Redesigning a minibinder against a Thioclava lipocalin-like protein

The target is a lipocalin-like domain-containing protein from Thioclava.

Target sequence: MTRHILPALLASLALLAACQEMTPKQDGAKPTTLPEGMIGRWGLTQADCDGSRDDAKGLMVVKPDSLQFYESQAKLTEIDSATDRVVRATWNFTGEGQKWQRDIVLTLSSTGIYLSRQDITRDSMKPLTYRQCVSP

Starting minibinder: QEEEEAFEETEEGYEEFLEKQLKNSPGLSGKMKEQLKKDMEEMMEDFLEELKKMLKKKKKKKQ

Co-folded model of the target and the binder:
């Protein structure tokens, strides 16, 4: 009756199953890059979409794992929550000789025309809403 | 209190964006104006749902 020996074996298996290596909790495959609908050039105004301008301060260029701004950029470090239209993630920013980290929620409209950025590590969570640039 | 402020700031930001779009696009059709409003409401609702998930995790950690 090998099953009656199992209390000690199960306790041992339970200890091993605890995975003392601190494996991340897996609630399904988390993406490591942004959804395709978010990729592209996004402007706070239409003028920011004009690639010939040198003052496009409201342009945000979204790449699979980076954000590019006028005087800064951000590298994706971890996605905390993601759907095709809503991503909460942690970003490492660099700009003007400084480095800082932000938690940001990116929200895409179902039409794909608008993308909002909300920095949830700051005192104010007011959205900055961008419109997709029609052409590069 | 913190959640309430986030809701108000989110609403204010989307309302400001909507106002700016309507002002800068006076030729927008009534149907296009309604779609713009629907998009902003949708995005606001989606953010607030994500915020609620995050705040639940904070309460669980505090407990």
């Amino acid at each position: 009756m090998t099953r009656h020996i199992l209390p000690a074996l199960l306790a041992s298996l339970a200890l091993l199953a605890a995975c003392q290596e601190m494996t991340p909790k897996q609630d399904g495959a988390k993406p490591t890059t942004l959804p395709e609908g978010m990729i592209g050039r996004w402007g706070l105004t239409q003028a920011d979409c004009d690639g010939s301008r040198d003052d496009a301060k409201g342009l945000m260029v979204v790449k699979p794992d980076s954000l590019q701004f006028y005087e800064s950029q951000a590298k994706l470090t971890e996605i905390d929550s993601a759907t095709d239209r809503v991503v909460r993630a942690t970003w490492n920013f660099t700009g003007e000789g400084q480095k800082w980290q932000r938690d940001i929620v990116l929200t895409l409209s179902s039409t794909g025309i608008y993308l909002s950025r909300q920095d949830i590590t700051r005192d104010s969570m007011k959205p900055l809403t961008y419109r997709q640039c029609v052409s590069p | 209190q913190e959640e309430e402020e986030a809701f108000e700031e989110t609403e204010e930001g989307y309302e400001e964006f909507l106002e700016k779009q309507l002002k800068n696009s006076p030729g927008l059709s009534g149907k296009m104006k309604e779609q713009l409003k629907k998009d902003m409401e949708e995005m606001m609702e989606d953010f607030l749902e994500e915020l609620k998930k995050m705040l639940k995790k904070k309460k669980k950690k505090k407990q």

Every structure and binding outcome described here comes from computational prediction, not from measurement.

Step 1 makes E9N and T10L in the binder's first helix, and the variant scores far below the starting sequence. N9 still rests against target S124 but loses the glutamate's hydrogen bond to the M125 backbone. Leucine cannot replace the hydrogen bond from T10 to target Q118, and it only grazes Q118 and P127. Losing these polar anchors may explain the drop, though the two mutations cannot be separated.

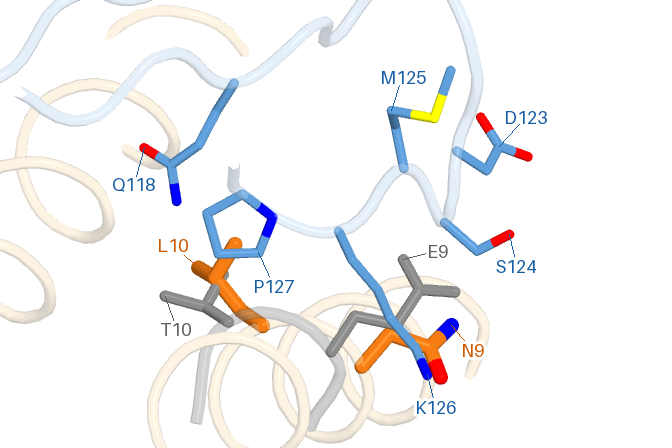
E9N and T10L near target Q118, S124 and M125, with old side chains in gray, new ones in orange and target residues in blue. Throughout, dashed lines are the polar contacts of just the one model drawn; only those that persist from model to model count as bonds in the text.

Step 2 pairs E9H with G13E, and predicted binding is sharply reduced. H9 makes only glancing contact with target S124 and M125. E13 presses against target K126 and P127, which the glycine hardly reached, while binder E12 loses its salt bridge to K126 and T10 its bond to Q118. A side chain at 13 may crowd this target loop and disturb its neighbours.

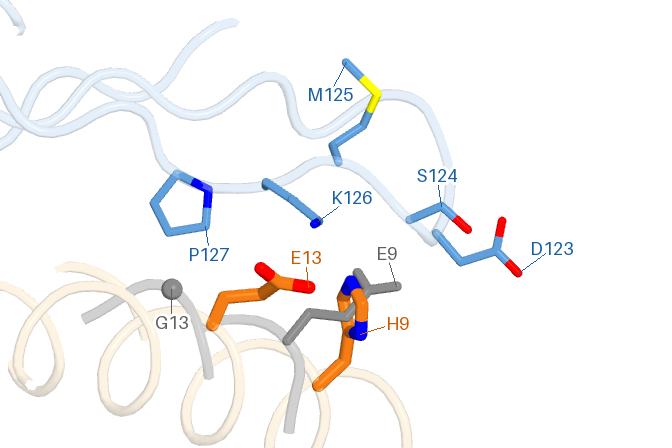
E9H and G13E beside the target stretch from D123 to P127.

In step 3, M43L and E50H in the second helix come out far behind in the prediction. The variant cannot be placed reliably, so only the old contacts offer clues. M43 lies across the target's sheet, touching T107, S109, Y114, L115 and S116, and branched leucine may fit there less well than flexible methionine. E50 hydrogen-bonds to target S81, lies against V86 and forms a salt bridge with R88.

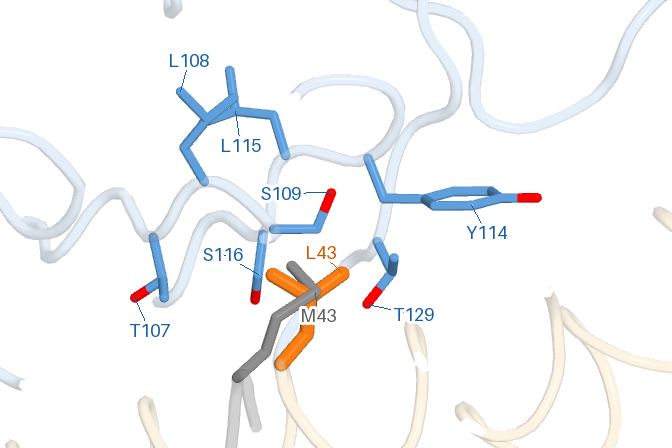
M43L among target T107, S109, Y114, L115 and S116.

Step 4 tries F17S with D39S and underperforms badly in silico, again with no dependable binding mode. In the parent sequence, F17 on the first helix covers target Y114 and T129, while D39 on the second sits against S109 and Y114 and hydrogen-bonds to T111. Two serines probably leave much of the surface around Y114 uncovered.

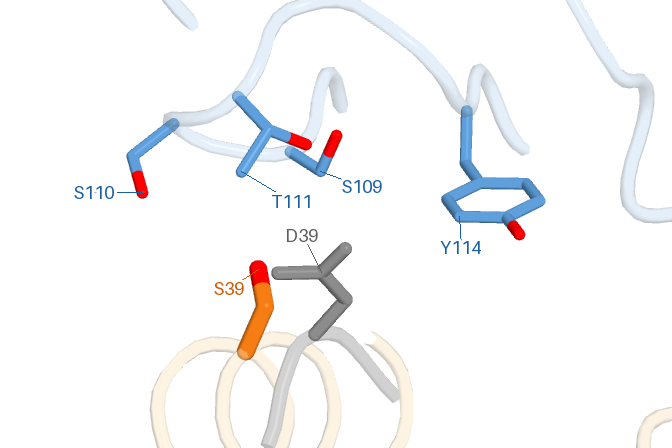
D39S near target S109, T111 and Y114, with the variant laid onto the earlier design's pose.

Step 5 introduces Y14W and M40F, which rank much lower than the parent sequence. W14 keeps the tyrosine's hydrogen bond to target S116 and its contact with P127, and also reaches T107 and T129. F40 retains the methionine's contact with target Y114 but gives up T129. Elsewhere, binder D39 leaves Y114 and E12 loses K126. Two enlarged side chains may be more than this space accommodates, whatever new contacts they make.

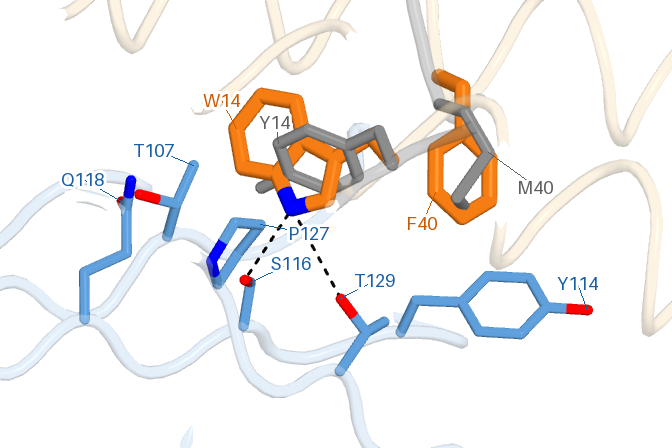
Y14W and M40F with target T107, Y114, S116, P127 and T129.

With E9S and K57E, step 6 comes out ahead in the prediction and becomes the parent sequence. S9 touches target S124 without the old bond to M125, so that bond is evidently dispensable. Near the end of the second helix, K57 had no lasting target contact, whereas E57 forms a salt bridge with R88. Binder K53 also gains a hydrogen bond to target S81, although L51 and M54 lose contact with M125 and I120, respectively. An acid facing an arginine is a plausible source of the gain, but the smaller residue at 9 may contribute too.

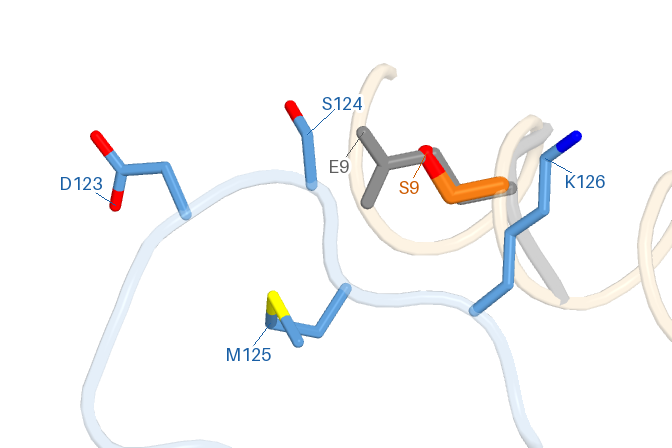
E9S beside target D123, S124, M125 and K126.

Step 7 makes Q35E and D39E on this new background and scores below it. Q35 only brushed target T111, and E35 has no persistent partner. E39 keeps the aspartate's contacts and adds a hydrogen bond to target S109. However, binder E42 loses its salt bridge to R85 and its bond to the S110 backbone, and M40 loses T129. The longer acid may satisfy itself at its neighbours' expense.

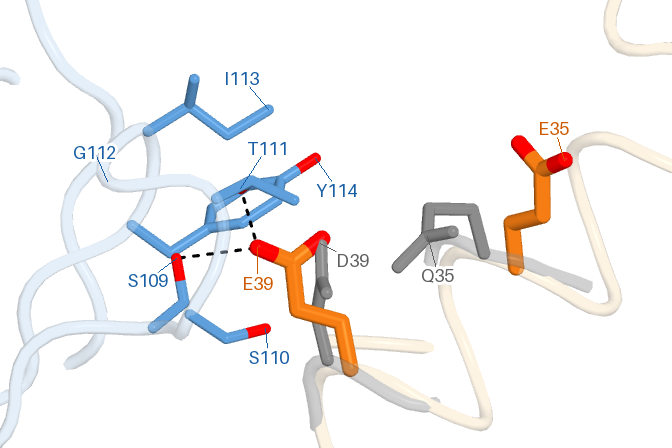
D39E and Q35E along the target segment from S109 to Y114.

Step 8 combines E42V and M54V, and predicted binding falls steeply. E42 forms a salt bridge with target R85 and hydrogen-bonds to both the side chain and backbone of S110. Valine can do none of this and merely skims R85. V54 keeps the methionine's contact with target R88 and adds I120, so the damage more likely lies at 42, although valine is also a poor helix former at either site.

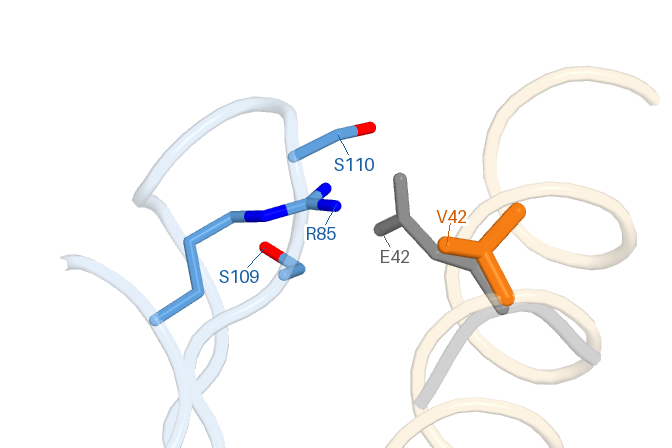
E42V next to target R85, S109 and S110.

In step 9, S9Y and E50Q rank far lower, and the complex is too uncertain for its contacts to be read. Tyrosine puts a large ring where serine sat against target S124, and glutamine removes the charge that paired with R88. Either could matter, but the result fits a preference for a small residue at 9.

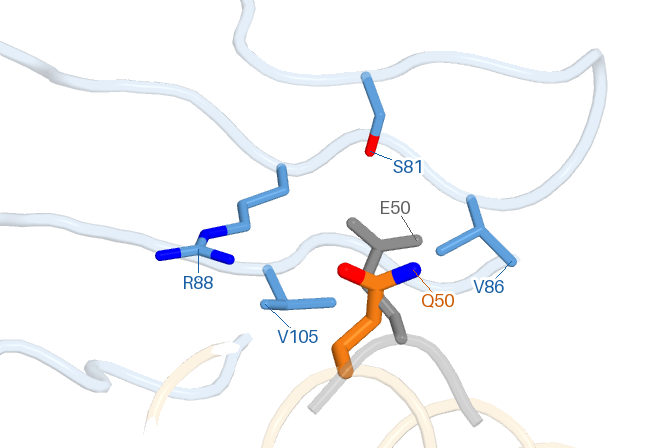
E50Q with target S81, V86, R88 and V105.

Step 10 tests F47T with E50L in the second helix, and predicted binding is essentially unchanged, so the parent sequence stays. F47 lay against target V105, Q118 and I120. T47 instead hydrogen-bonds to T107, and binder L51 and M54 take up contact with I120. L50 keeps the contacts with target V86, R88 and V105 but loses the glutamate's polar bonds, and those of binder K53 and E57 go too. An acid at 50 is therefore not indispensable, at least alongside T47.

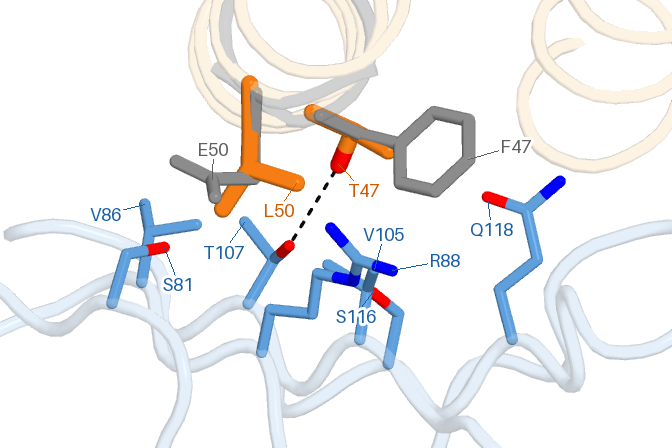
E50L and F47T with target S81, V86, R88, V105, T107 and Q118.

Step 11 takes F47T again, now with S9A, and outperforms the parent sequence in silico, so both mutations are carried forward. A9 touches target K126 as well as S124, and alanine suits a helix better than serine does. T47 again trades the ring's contacts for a hydrogen bond to target T107, while binder E16 settles against K126. The advantage over step 10 could come from A9, from keeping E50, or from both.

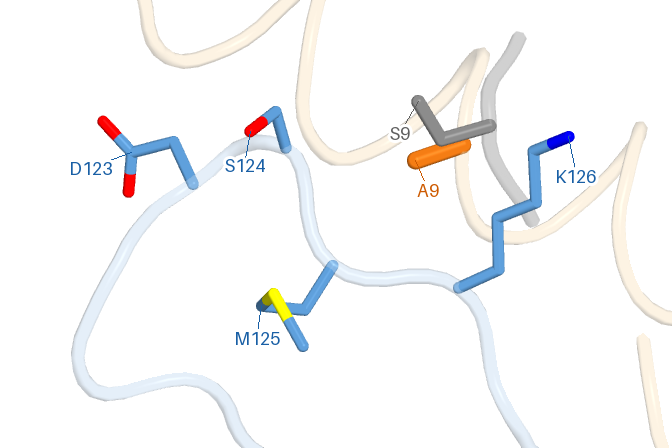
S9A beside target D123, S124, M125 and K126.

Step 12 places E5R and A6R near the start of the first helix. Predicted binding is improved, and this becomes the parent sequence. E5 only grazed target D123, a like charge, whereas R5 forms a salt bridge with it. A6 scarcely reached target Q118, but R6 hydrogen-bonds to the backbone of I120 and R122 and makes a backbone-to-backbone bond with D123. Arginine's reach and hydrogen-bond donors seem well matched to this loop's acid and carbonyls, though the credit belongs to the pair.

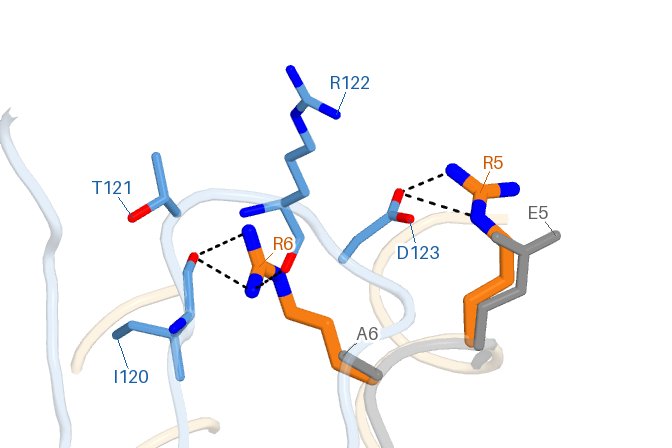
A6R and E5R at the target loop of I120, T121, R122 and D123.

Step 13, Y14Q with M43L, scores far below the parent sequence and yields no trustworthy placement. Glutamine removes the ring that lay against target S116 and P127, and leucine alters the methionine's broad contact with the sheet. M43L has now given this result with different partners, which casts suspicion on it without isolating it.

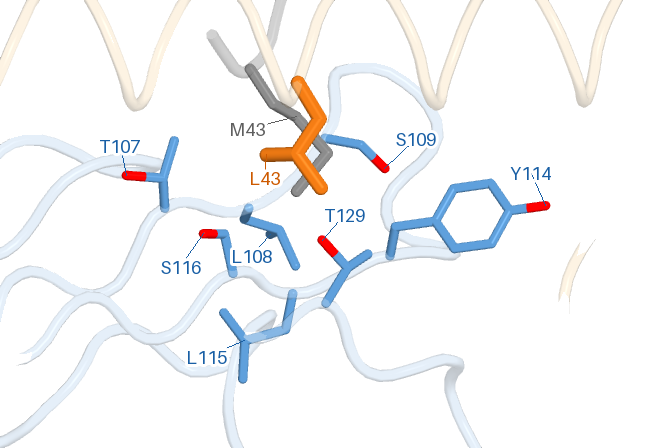
M43L with target T107, S109, Y114, S116 and T129.

Step 14 brings in A9W and M43Q and lands far behind in the prediction, also without a reliable pose. Tryptophan is probably too large for alanine's place against target S124 and K126. Glutamine resembles methionine in length and flexibility, but it would bury a polar amide beside target T107 and Y114.

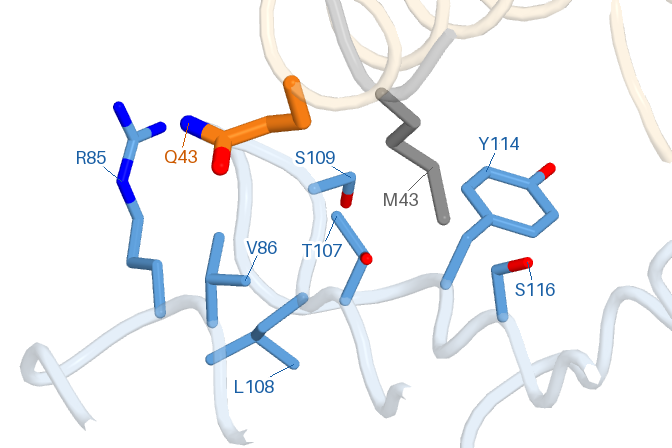
M43Q among target T107, S109, Y114 and S116.

Step 15 makes Y14F and M54F, which rank about level with the parent sequence and are not kept. F14 loses the hydrogen bond to target S116 but still lies against S116 and P127, suggesting that the ring matters more than the hydroxyl. F54 adds target I120 to the methionine's contact with R88, while binder D39 loses S109. Small gains and losses may be cancelling.

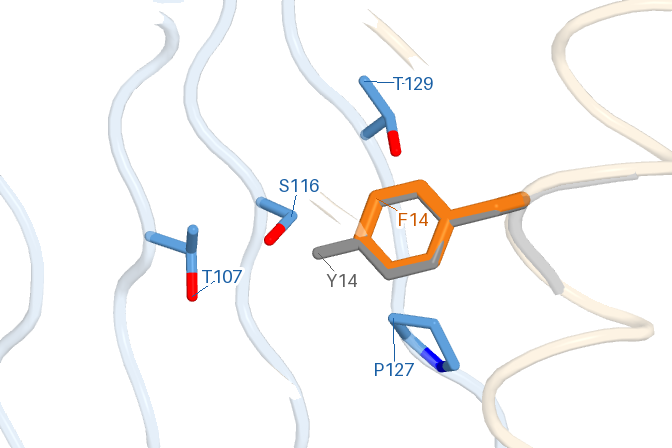
Y14F with target T107, S116, P127 and T129.

In step 16, G13R and D39N greatly underperform in silico. The binder shifts on the target. Where glycine hardly met K126 and P127, R13 hydrogen-bonds to the D123 backbone, and binder E2 and R5 lose their hold on D123, including the salt bridge. N39 keeps the aspartate's contacts and adds a bond to target S109, so its local contacts do not explain the drop. As in step 2, a long side chain at 13 may be displacing the first helix's existing interactions.

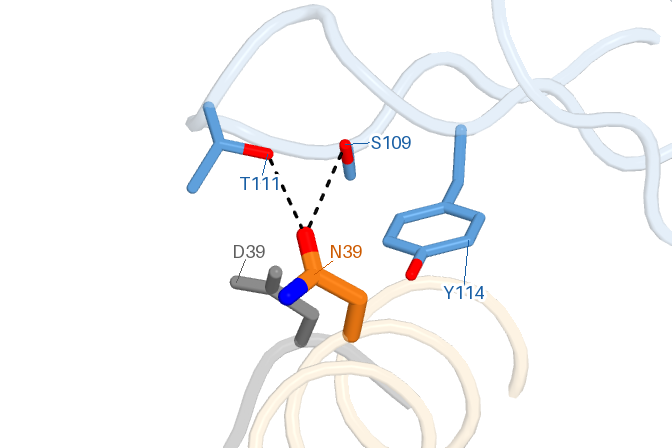
D39N next to target S109, T111 and Y114.

The best design overall is the one from step 12, carrying E5R, A6R, E9A, F47T and K57E relative to the start. It ranks far higher than the starting sequence, and its interface is predicted with confidence.

Final minibinder: QEEERRFEATEEGYEEFLEKQLKNSPGLSGKMKEQLKKDMEEMMEDTLEELKKMLKEKKKKKQ

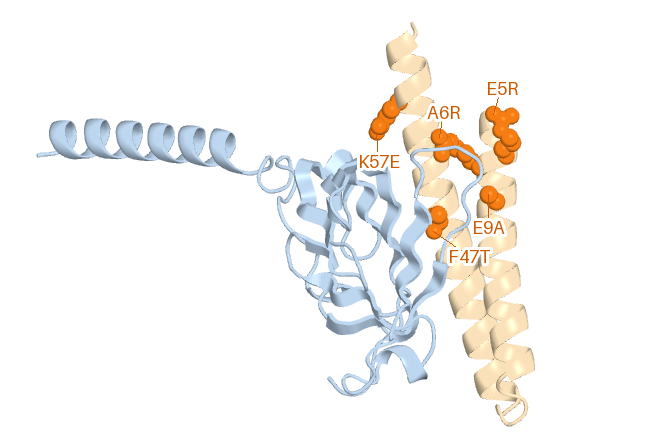
The whole final complex, with the target in pale blue, the binder in pale orange and the side chains that differ from the start as orange spheres.

The predictions favor a binder that covers this target's sheet with well-fitted, mostly nonpolar side chains and matches the charges around it. Since mutations always came in pairs, each individual preference is an inference. At the centre, the favored residues are methionine at binder position 43, a tyrosine or phenylalanine ring at 14 against target S116 and P127, and F17, L36 and M40 around target Y114. Threonine at 47 can replace a large ring by bonding to target T107.

Along the first helix, the predictions favor arginines at 5 and 6 for the D123 loop, alanine or serine at 9, threonine at 10 for Q118, glycine at 13, and E12 and E16 facing target K126. Along the second, they favor aspartate at 39 for target T111, acids at 42 and 46 for R85, and glutamates at 50 and 57 for R88, with some latitude at 50 and 54.

The changes to avoid, on these predictions, are bulk at 9 or 13, leucine or glutamine at 43, enlarging 14 and 40 together, and stripping the ring from 14 or 17 or the acid from 39 or 42. Extra contacts made by a new side chain are a poor guide when its neighbours lose their own.